# Design review: a minibinder against the universal stress protein TeaD

The starting design was an 81-residue minibinder that met its target through two elements, its first helix and its fourth strand. The target was TeaD, the TRAP-T-associated universal stress protein from Thermaceae; the sequence used may be only one domain of it. Structures and binding changes alike were computed from modelled interfaces, and nothing here was measured.

Target sequence: MFKRILIPTDGTEFGRNALEQGLEVARLMGSEVTILYALENPYELLPAYSAEPPEQIEQALEQYRRESEKTLAQIKEIATAQGVRARAVLVEDSPVPAILEAAKEHDLVVMATHGRKGIERVLMGSVTDKVLHNCSTPVLVLRGSSV

Starting binder sequence: DDLIEDAIELGVLMIVYRYGNEDIDPEDVYDNEYVSIEYDGDDITITFNFEDKDGDPKVLTIEVDLKKGIFTLTLEDADDN

Backbone model:
């Protein structure tokens, strides 16, 4: 039975639904959970800022970090509400490398497929495909509206 | 295989504690003739038939890709017409 479960999330509402389903699986198995919030390096997300004054760049980065901490706090609240022994970890890295590295310390990775929801893809779409192709840790994929 | 045993246990836990009605006996689910396992090479399909909390017939399917170590869990209505 799986003892340590990794649940990646992108902080979106779709990712929250997947997180809640993965936490329920962990609760039923009596597993410990690492919730991985992978966030790109702020400097790589702000390429248009190269022409801005340094003070404005620092302010944008600070706001970005504050928003990331609020998202992490919301993630922690979700885990607490479900009564699961979980820790939430923010990793400033691309999602796929971050998930693959973290998976080495876990027995199961829980991911959801998403239904298409407009043209935007969430962490669980293309990231899920890449993890499934490259991960040596078992992966549970959750499908269906009522899982 | 360890993955198959883990998949069966997950299905039983999900039925007993999340999807099934309060009257479901865990022993009936685990040892029930309503559990079927189909093999297609390295692909395993585990199917559980049960009644949900409203008494509606449901099917829980766990597809196991043994080569890749992937579990796919799907819940759907049992097709009764």
């Amino acid at each position: 039975m799986f003892k340590r479960i990794l649940i990646p999330t992108d902080g979106t509402e779709f990712g929250r639904n997947a997180l809640e389903q993965g936490l329920e699986v962990a609760r039923l198995m009596g597993s410990e959970v690492t919730i991985l919030y992978a966030l790109e390096n702020p400097y790589e997300l702000l390429p248009a800022y190269s022409a801005e004054p340094p003070e404005q760049i620092e302010q944008a980065l600070e706001q970005y970090r504050r928003e990331s901490e609020k998202t992490l706090a919301q993630i922690k609240e979700i885990a607490t509400a479900q009564g699961v022994r979980a820790r939430a970890v923010l990793v400033e890295d691309s999602p796929v490398p971050a998930i693959l590295e973290a998976a080495k310390e876990h027995d199961l990775v829980v991911m959801a497929t998403h239904g298409r929801k407009g043209i935007e893809r969430v962490l669980m779409g293309s990231v899920t495909d890449k993890v499934l192709h490259n991960c040596s840790t078992p992966v549970l994929v959750l499908r269906g509206s009522s899982v | 295989d360890d993955l198959i045993e883990d998949a069966i246990e997950l299905g039983v836990l999900m039925i007993v504690y999340r999807y099934g009605n309060e009257d479901i006996d865990p022993e009936d689910v685990y040892d029930n003739e309503y559990v079927s396992i189909e093999y297609d090479g390295d692909d395993i399909t585990i199917t559980f038939n049960f009644e949900d909390k409203d008494g509606d017939p449901k099917v829980l399917t766990i597809e196991v890709d043994l080569k890749k170590g992937i579990f796919t869990l799907t819940l759907e209505d049992a097709d009764d017409n």

In the starting model, the binder's strand 4 ran beside a target strand. Backbone hydrogen bonds linked binder G69, F71 and L73 to target V139, V141 and R143. Around that pairing, binder I70 packed against target L132, F71 against F2 and L140, T72 against R143, and L73 against L142.

The binder's helix 1 covered a mostly greasy target surface. L10 sat against target M29 and L140, L13 and Y17 against L28, and M14 against V25. Charged and polar contacts lay around these: binder R18 rested on target E24, E9 on M1, and the side chain of D6 hydrogen-bonded to the backbone of M1 while also touching F2.

Each variant below was built on the best design so far, called the parent.

1. The first variant carried R18->E and L75->F. In the parent, helix residue R18 packed on target E24, while L75, near the end of strand 4, made only slight contact with target R143. The pair was worth a look, because it was predicted to impair binding to TeaD, so the parent stayed. The model gave no reliable placement for either new side chain. One plausible reason is charge: R18->E set a negative residue where the parent had a positive one facing the negative E24. The share due to L75->F cannot be separated.

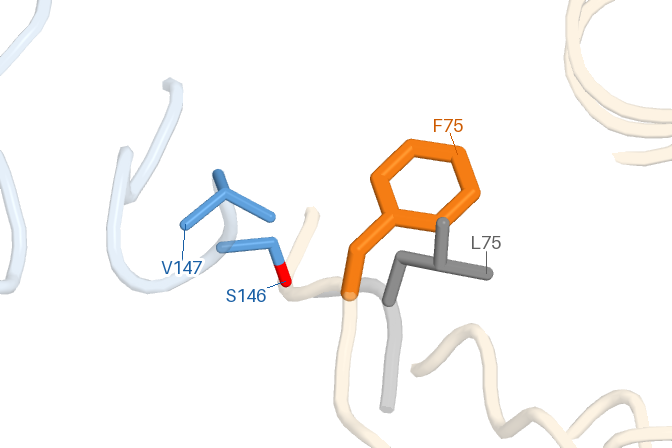
Close-up of L75->F beside target S146 and V147, with the old side chain in gray, the new one in orange and target residues in blue. Here and below, any dashes link polar atoms that lie close in one sampled model; the description keeps to bonds found in a majority of the models.

2. The next variant combined L73->I and L75->I, both on strand 4. Parent L73 paired through its backbone with target V141 and R143 and packed on L142; L75 lightly touched R143. For the binder in complex with TeaD, the double substitution was predicted to be an affinity-reducing change, and the parent was kept. Its pose was too uncertain to read new contacts. Leucine and isoleucine are equally greasy, so a difference in side-chain shape is a likelier cause than polarity, though which position mattered was unresolved.

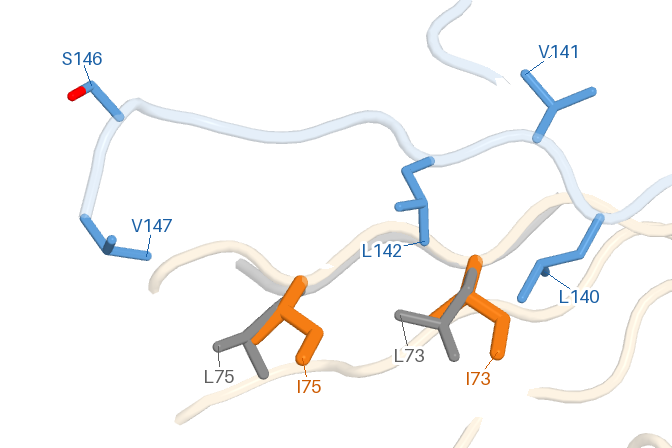
Close-up of L73->I and L75->I with target L140, V141, L142, S146 and V147.

3. This variant carried N81->Q at the binder's last residue, in a loop where the parent's asparagine had no steady contact with the target. Its modelled binding paralleled that of the parent, which was retained. Q81 found no steady contact either. The likely reason is simply that the position lay away from the interface, and both side chains are polar amides.

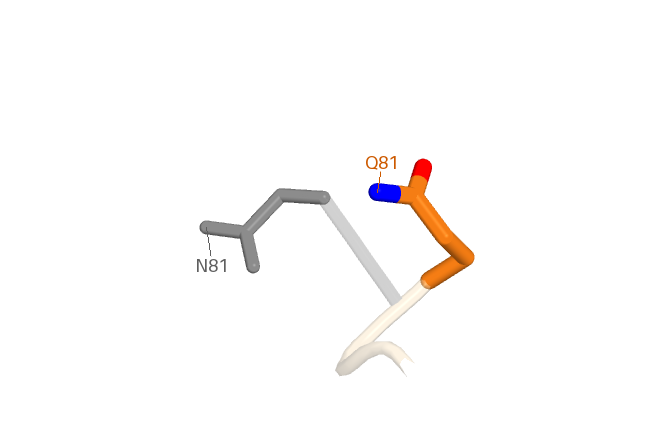
Close-up of N81->Q, with the old binder laid onto the new pose and no target residue close enough to be drawn.

4. Here Y19->F on helix 1 was paired with L73->Y on strand 4. Y19 had no steady target contact in the parent, whereas L73 paired with the backbone of target V141 and R143 and packed on L142. With both installed, the binder was predicted to prove a far inferior one, and the parent stayed. No trustworthy pose came out, so the new contacts are unknown. Tyrosine is bulkier and more polar than leucine, which may have suited the space near L142 poorly, but the two substitutions were not tested apart.

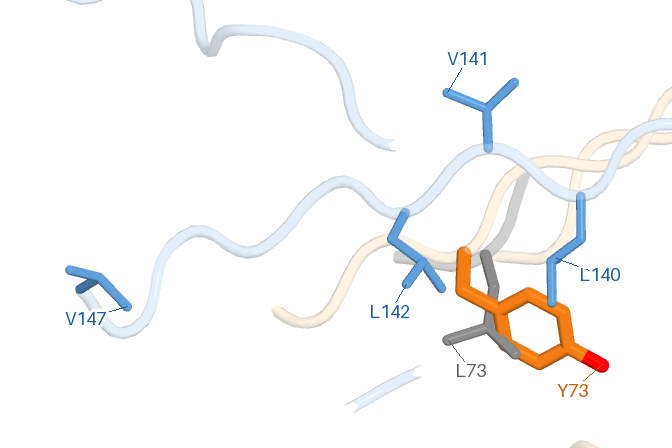
Close-up of L73->Y with target L140, V141, L142 and V147.

5. The single substitution I70->H changed a strand 4 residue that packed on target L132. Owing to it, the complex was expected to stay about as strong as before, and the parent was not replaced. In the model, the H70 side chain hydrogen-bonded to the backbone of target L132 and V139 and packed on both residues. A fair inference is that these polar contacts offset the loss of isoleucine's greasy surface.

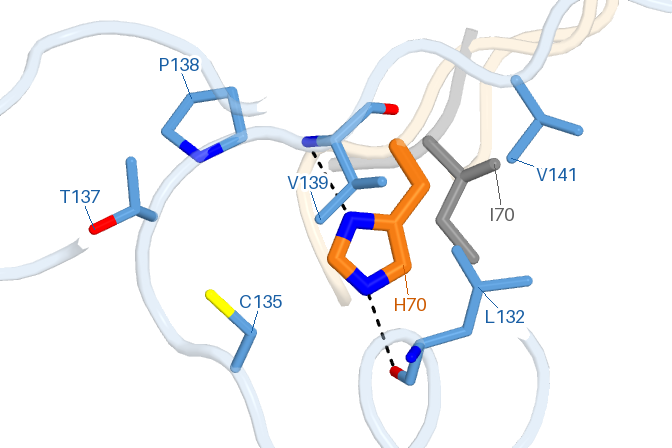
Close-up of I70->H with target L132, C135, T137, P138, V139 and V141.

6. F71->M altered the middle of strand 4. Parent F71 packed on target F2 and L140, and its backbone paired with V139 and V141. The substitution was worth a look, because it was predicted to improve binding to TeaD by a large margin, and this variant became the new parent. M71 kept the same neighbors and the same backbone pairing, so the contacts do not explain the gain. Methionine's flexible chain may have suited this greasy spot better than a rigid aromatic ring, but that is only an inference.

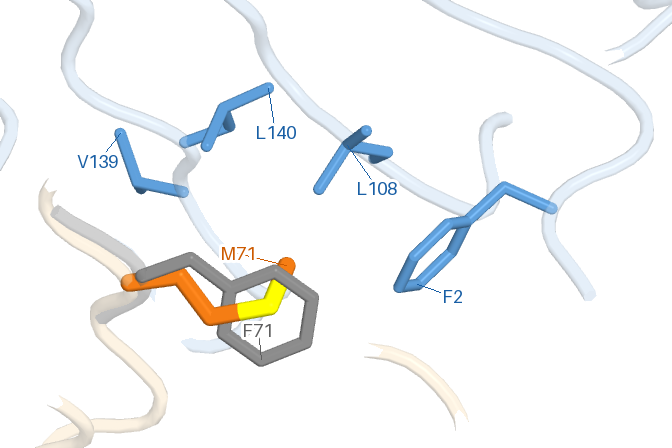
Close-up of F71->M with target F2, L108, V139 and L140.

7. This variant joined L13->V on helix 1 with M71->F on strand 4. In the new parent, L13 packed on target L28 and M29, and M71 held F2 and L140 while pairing with V139 and V141. For the binder in complex with TeaD, the pair was predicted to be a strongly affinity-reducing change, so the parent was kept. V13 retained L28 but not M29; F71 showed the same contacts as M71. The earlier single substitution at position 71 makes the return to phenylalanine a likely contributor, while the smaller valine may have added to the loss.

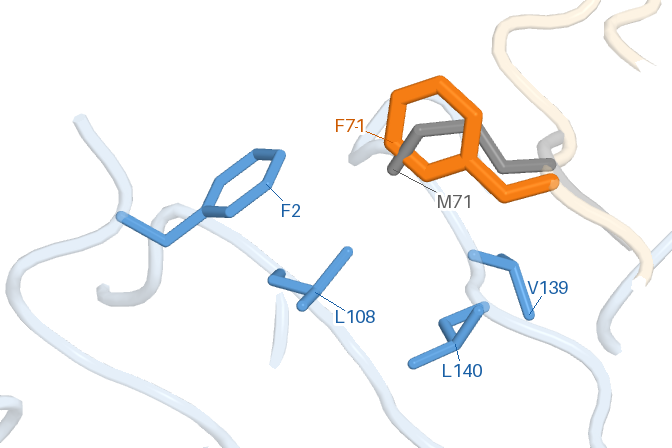
Close-up of M71->F with target F2, L108, V139 and L140.

8. R18->I replaced a helix 1 arginine that packed on target E24 and formed a salt bridge with it. The variant's predicted binding underperformed the parent, which remained in place. I18 touched E24 and L28. Elsewhere, binder L10 reached target V25, Y19 hydrogen-bonded to Q21, and T74 packed on R143. These gains evidently did not compensate in the model, and the likeliest reason is the loss of the positive charge opposite E24.

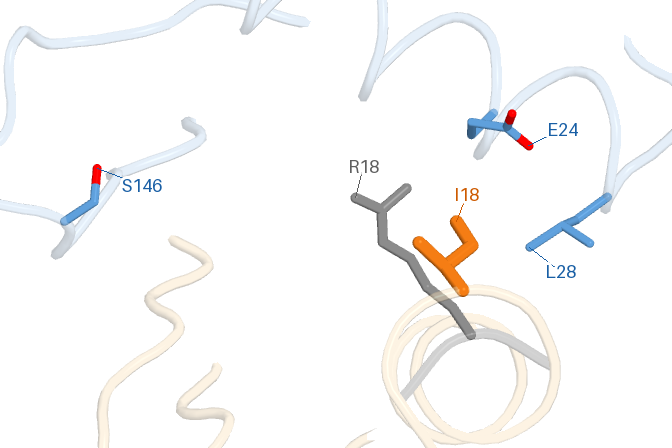
Close-up of R18->I with target E24, L28 and S146.

9. S36->T on strand 1 and G69->Q at the start of the strand 4 contact region were introduced together. S36 had no steady target contact; G69 paired through its backbone with target V139. With both installed, the binder was predicted to prove a superior one, and the variant became the parent. Q69 kept the V139 pairing and added packing on P138, while T36 still touched nothing steadily. A side chain where glycine had none may have supplied useful contact, but the two substitutions were never separated.

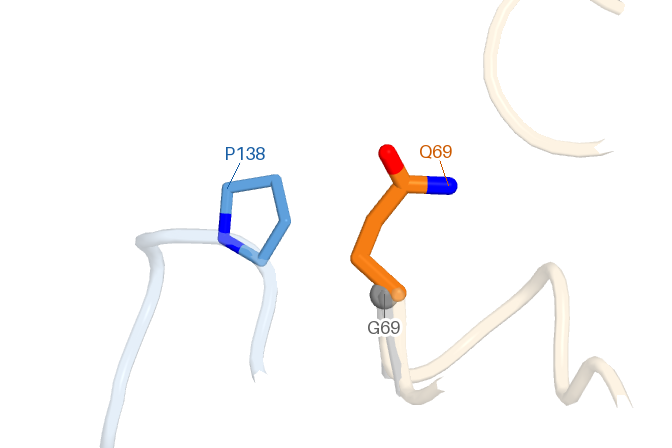
Close-up of G69->Q with target P138.

10. M14->I on helix 1 came with E22->T in a loop. M14 packed on target V25, and E22 had no steady contact. Owing to this pair, the complex was expected to stay about as strong as before, so the parent was retained. I14 packed on L28 instead of V25, binder L10 gained M29, and Y17 lost its packing on L28. T22 remained without steady contact. The likely explanation is an exchange of one set of greasy contacts for another.

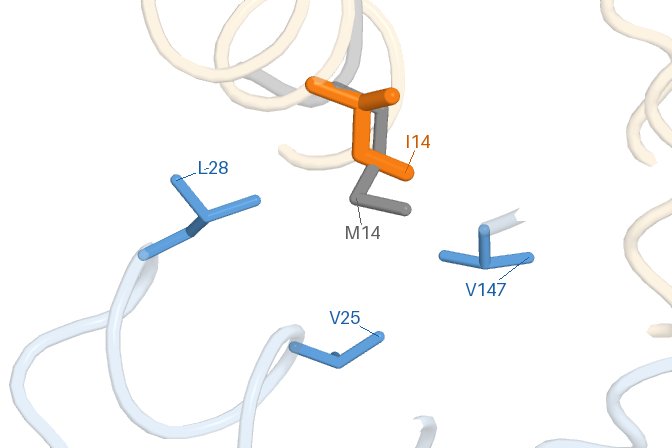
Close-up of M14->I with target V25, L28 and V147.

11. M14->I was then tested alone on the same parent, in which M14 packed on target V25. It was worth a look, because it was predicted not to move binding appreciably, and the parent stayed. I14 made only light contact with L28; again L10 gained M29 and Y17 lost L28. Both side chains are greasy, which probably helps the position tolerate either.

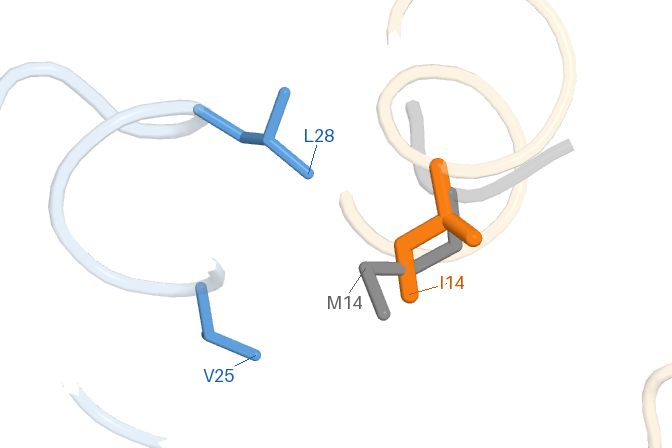
Close-up of M14->I as a single substitution, with target V25 and L28.

12. V29->A shortened a loop side chain that had no steady contact with the target. For the binder in complex with TeaD, it was predicted to be an affinity-neutral change, and the parent was kept. A29 made no steady contact either. Distance from the interface is the likely reason that the lost bulk had little effect.

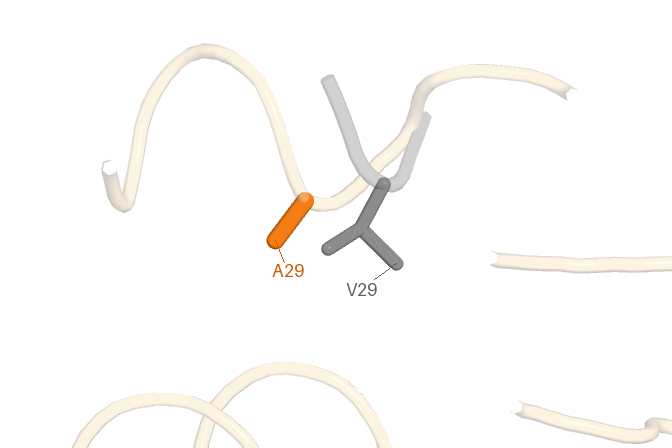
Close-up of V29->A, with no target residue close enough to be drawn.

13. E9->D changed a helix 1 residue that packed on target M1. The variant's modelled binding paralleled the parent's, and the parent was retained. D9 still packed on M1. Aspartate keeps glutamate's negative charge on a shorter side chain, which may be why so little changed in this background.

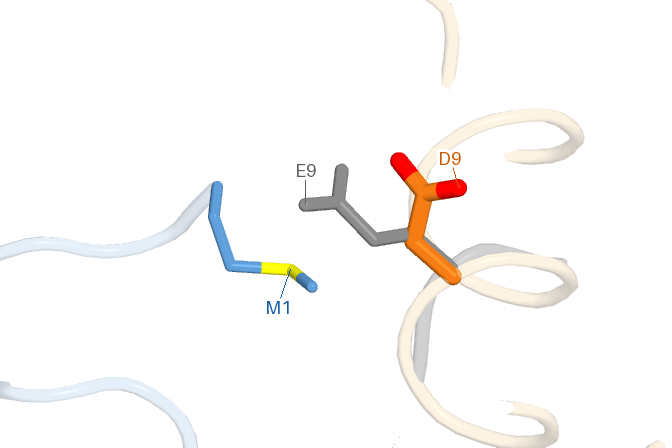
Close-up of E9->D with target M1.

14. This variant paired M14->I with L75->I. Parent M14 packed on target V25, while L75 lightly touched R143 and G144. With both installed, the binder was predicted to prove a superior one, and it became the parent. I14 packed on L28. The backbone of I75 hydrogen-bonded to S146, and its side chain packed on S146 and V147. Binder L10 gained M29, the Y19 side chain hydrogen-bonded to the backbone of S146, and Y17 lost L28. Since M14->I alone had been neutral on the same parent, the gain appears to depend on L75->I, probably through its added contacts, at least when I14 is present.

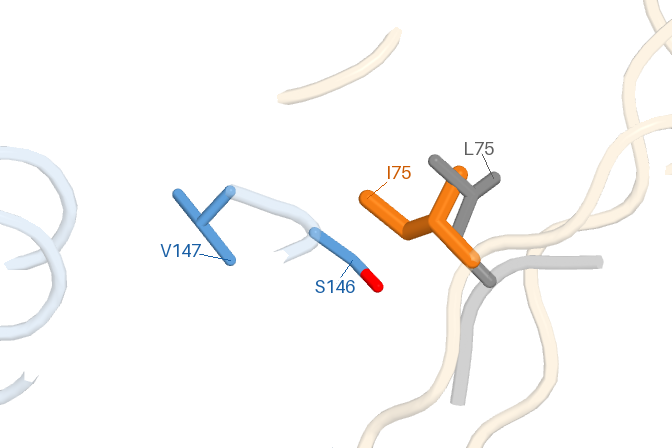
Close-up of L75->I with target S146 and V147.

15. E9->D was tried again, now on the parent carrying I14 and I75, where E9 still packed on target M1. Owing to this substitution, the complex was predicted to weaken greatly, and the parent stayed. No dependable pose emerged, so the fate of the M1 contact is unknown. The same substitution had been neutral on the earlier parent, and the contacts do not explain the difference.

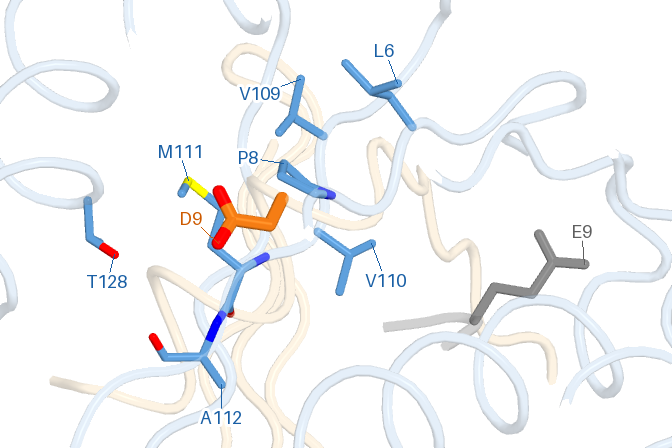
Close-up of E9->D, with the variant laid onto the earlier design's pose and target L6, P8, V109, V110, M111, A112 and T128 drawn.

16. L13->M altered the middle of helix 1, where L13 packed on target L28 and M29. It was worth a look, because it was predicted to leave binding essentially unmoved; the parent was kept. M13 packed on the same two target residues. Leucine and methionine are both greasy and similar in size, which plausibly accounts for the match.

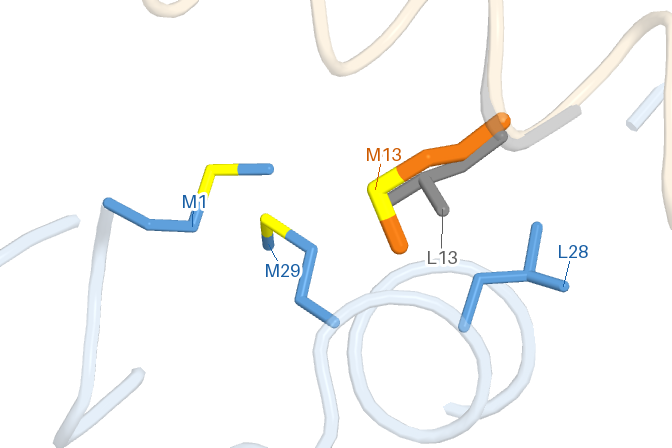
Close-up of L13->M with target M1, L28 and M29.

17. E9->L and Y17->E were made together on helix 1. E9 packed on target M1, and Y17 only grazed L28. For the binder in complex with TeaD, the pair was predicted to be an affinity-neutral change, leaving the parent in place. L9 still packed on M1, and E17 packed on L28. The preserved contacts may explain the level result, although opposing effects from the two substitutions cannot be excluded.

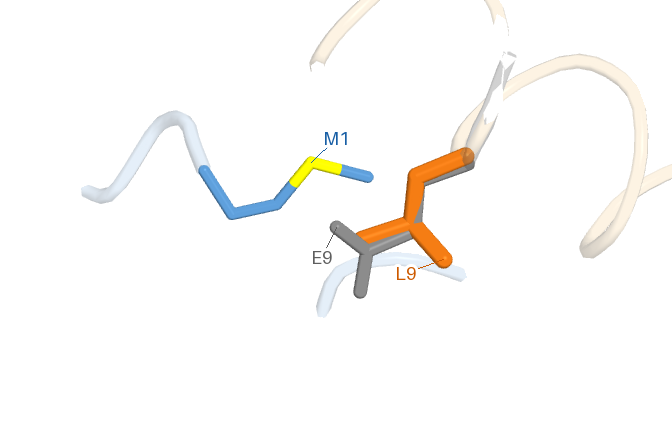
Close-up of E9->L with target M1.

18. The last variant combined I14->M with L73->I. Parent I14 packed on target L28, and L73 paired through its backbone with V141 and R143. The variant's predicted binding underperformed the parent, which was kept. I73 retained that pairing and packed on L140, while M14 only brushed L28. Binder D6 gained packing on M1 and Y17 on L28, but L10 lost L140, L13 lost M29, and Y19 lost its hydrogen bond to the backbone of S146. Those losses may explain the decline, without showing which substitution caused them.

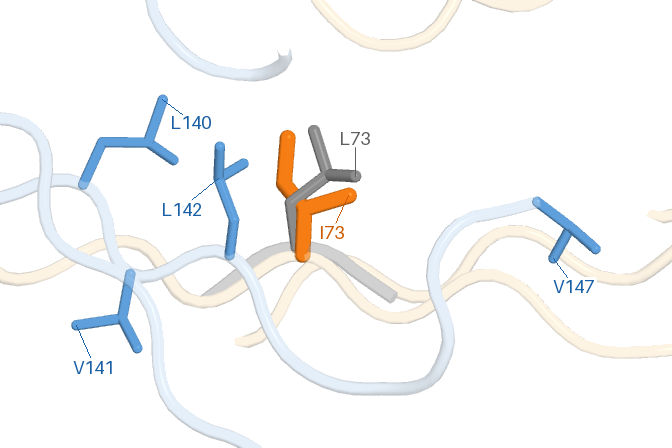
Close-up of L73->I with target L140, V141, L142 and V147.

The best design overall was therefore the variant that joined M14->I and L75->I, built on the earlier F71->M, S36->T and G69->Q. Its binding was predicted to be far stronger than that of the starting design, and its modelled interface was confident.

Final binder sequence: DDLIEDAIELGVLIIVYRYGNEDIDPEDVYDNEYVTIEYDGDDITITFNFEDKDGDPKVLTIEVDLKKQIMTLTIEDADDN

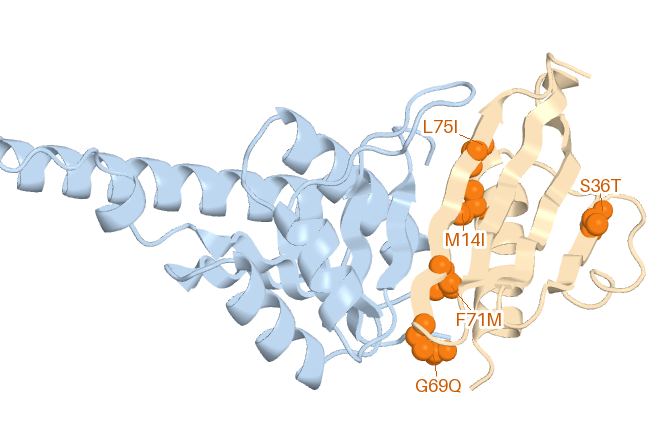
The whole final complex, with the target in pale blue, the binder in pale orange and the side chains that differ from the start shown as orange spheres.

What the predictions favor is a binder strand paired with target V139, V141 and R143, beside a helix with a greasy face toward L28, M29 and L140. On the strand, position 71 carried the clearest signal: methionine was strongly favored over phenylalanine against F2 and L140. Leucine is the safer choice at 73, since every variant that replaced it fared worse, though always alongside another substitution. At 75, isoleucine was favored together with I14, where it reached S146 and V147; it did not help when first paired with L73->I, and phenylalanine appeared only in a losing pair. Glutamine at 69 is a reasonable choice for contact with P138, with its credit still shared with S36->T. Position 70 accepted isoleucine or histidine.

On the helix, an arginine at 18 is favored opposite the negative E24; both its replacement by isoleucine and a pair containing glutamate were predicted to weaken binding. Position 13 took leucine or methionine equally well, while valine was seen only in a losing pair. Position 14 tolerated methionine or isoleucine. Glutamate is the cautious choice at 9, because aspartate was neutral in one background and strongly unfavorable in another. D6 and L10 also contributed modelled contacts but were never varied, so their preferences remain untested.

The predictions advise against removing the positive charge facing E24, returning an aromatic ring to position 71, or disturbing L73 without testing that change alone. Substitutions at 29 and 81, away from the interface, offered no predicted gain.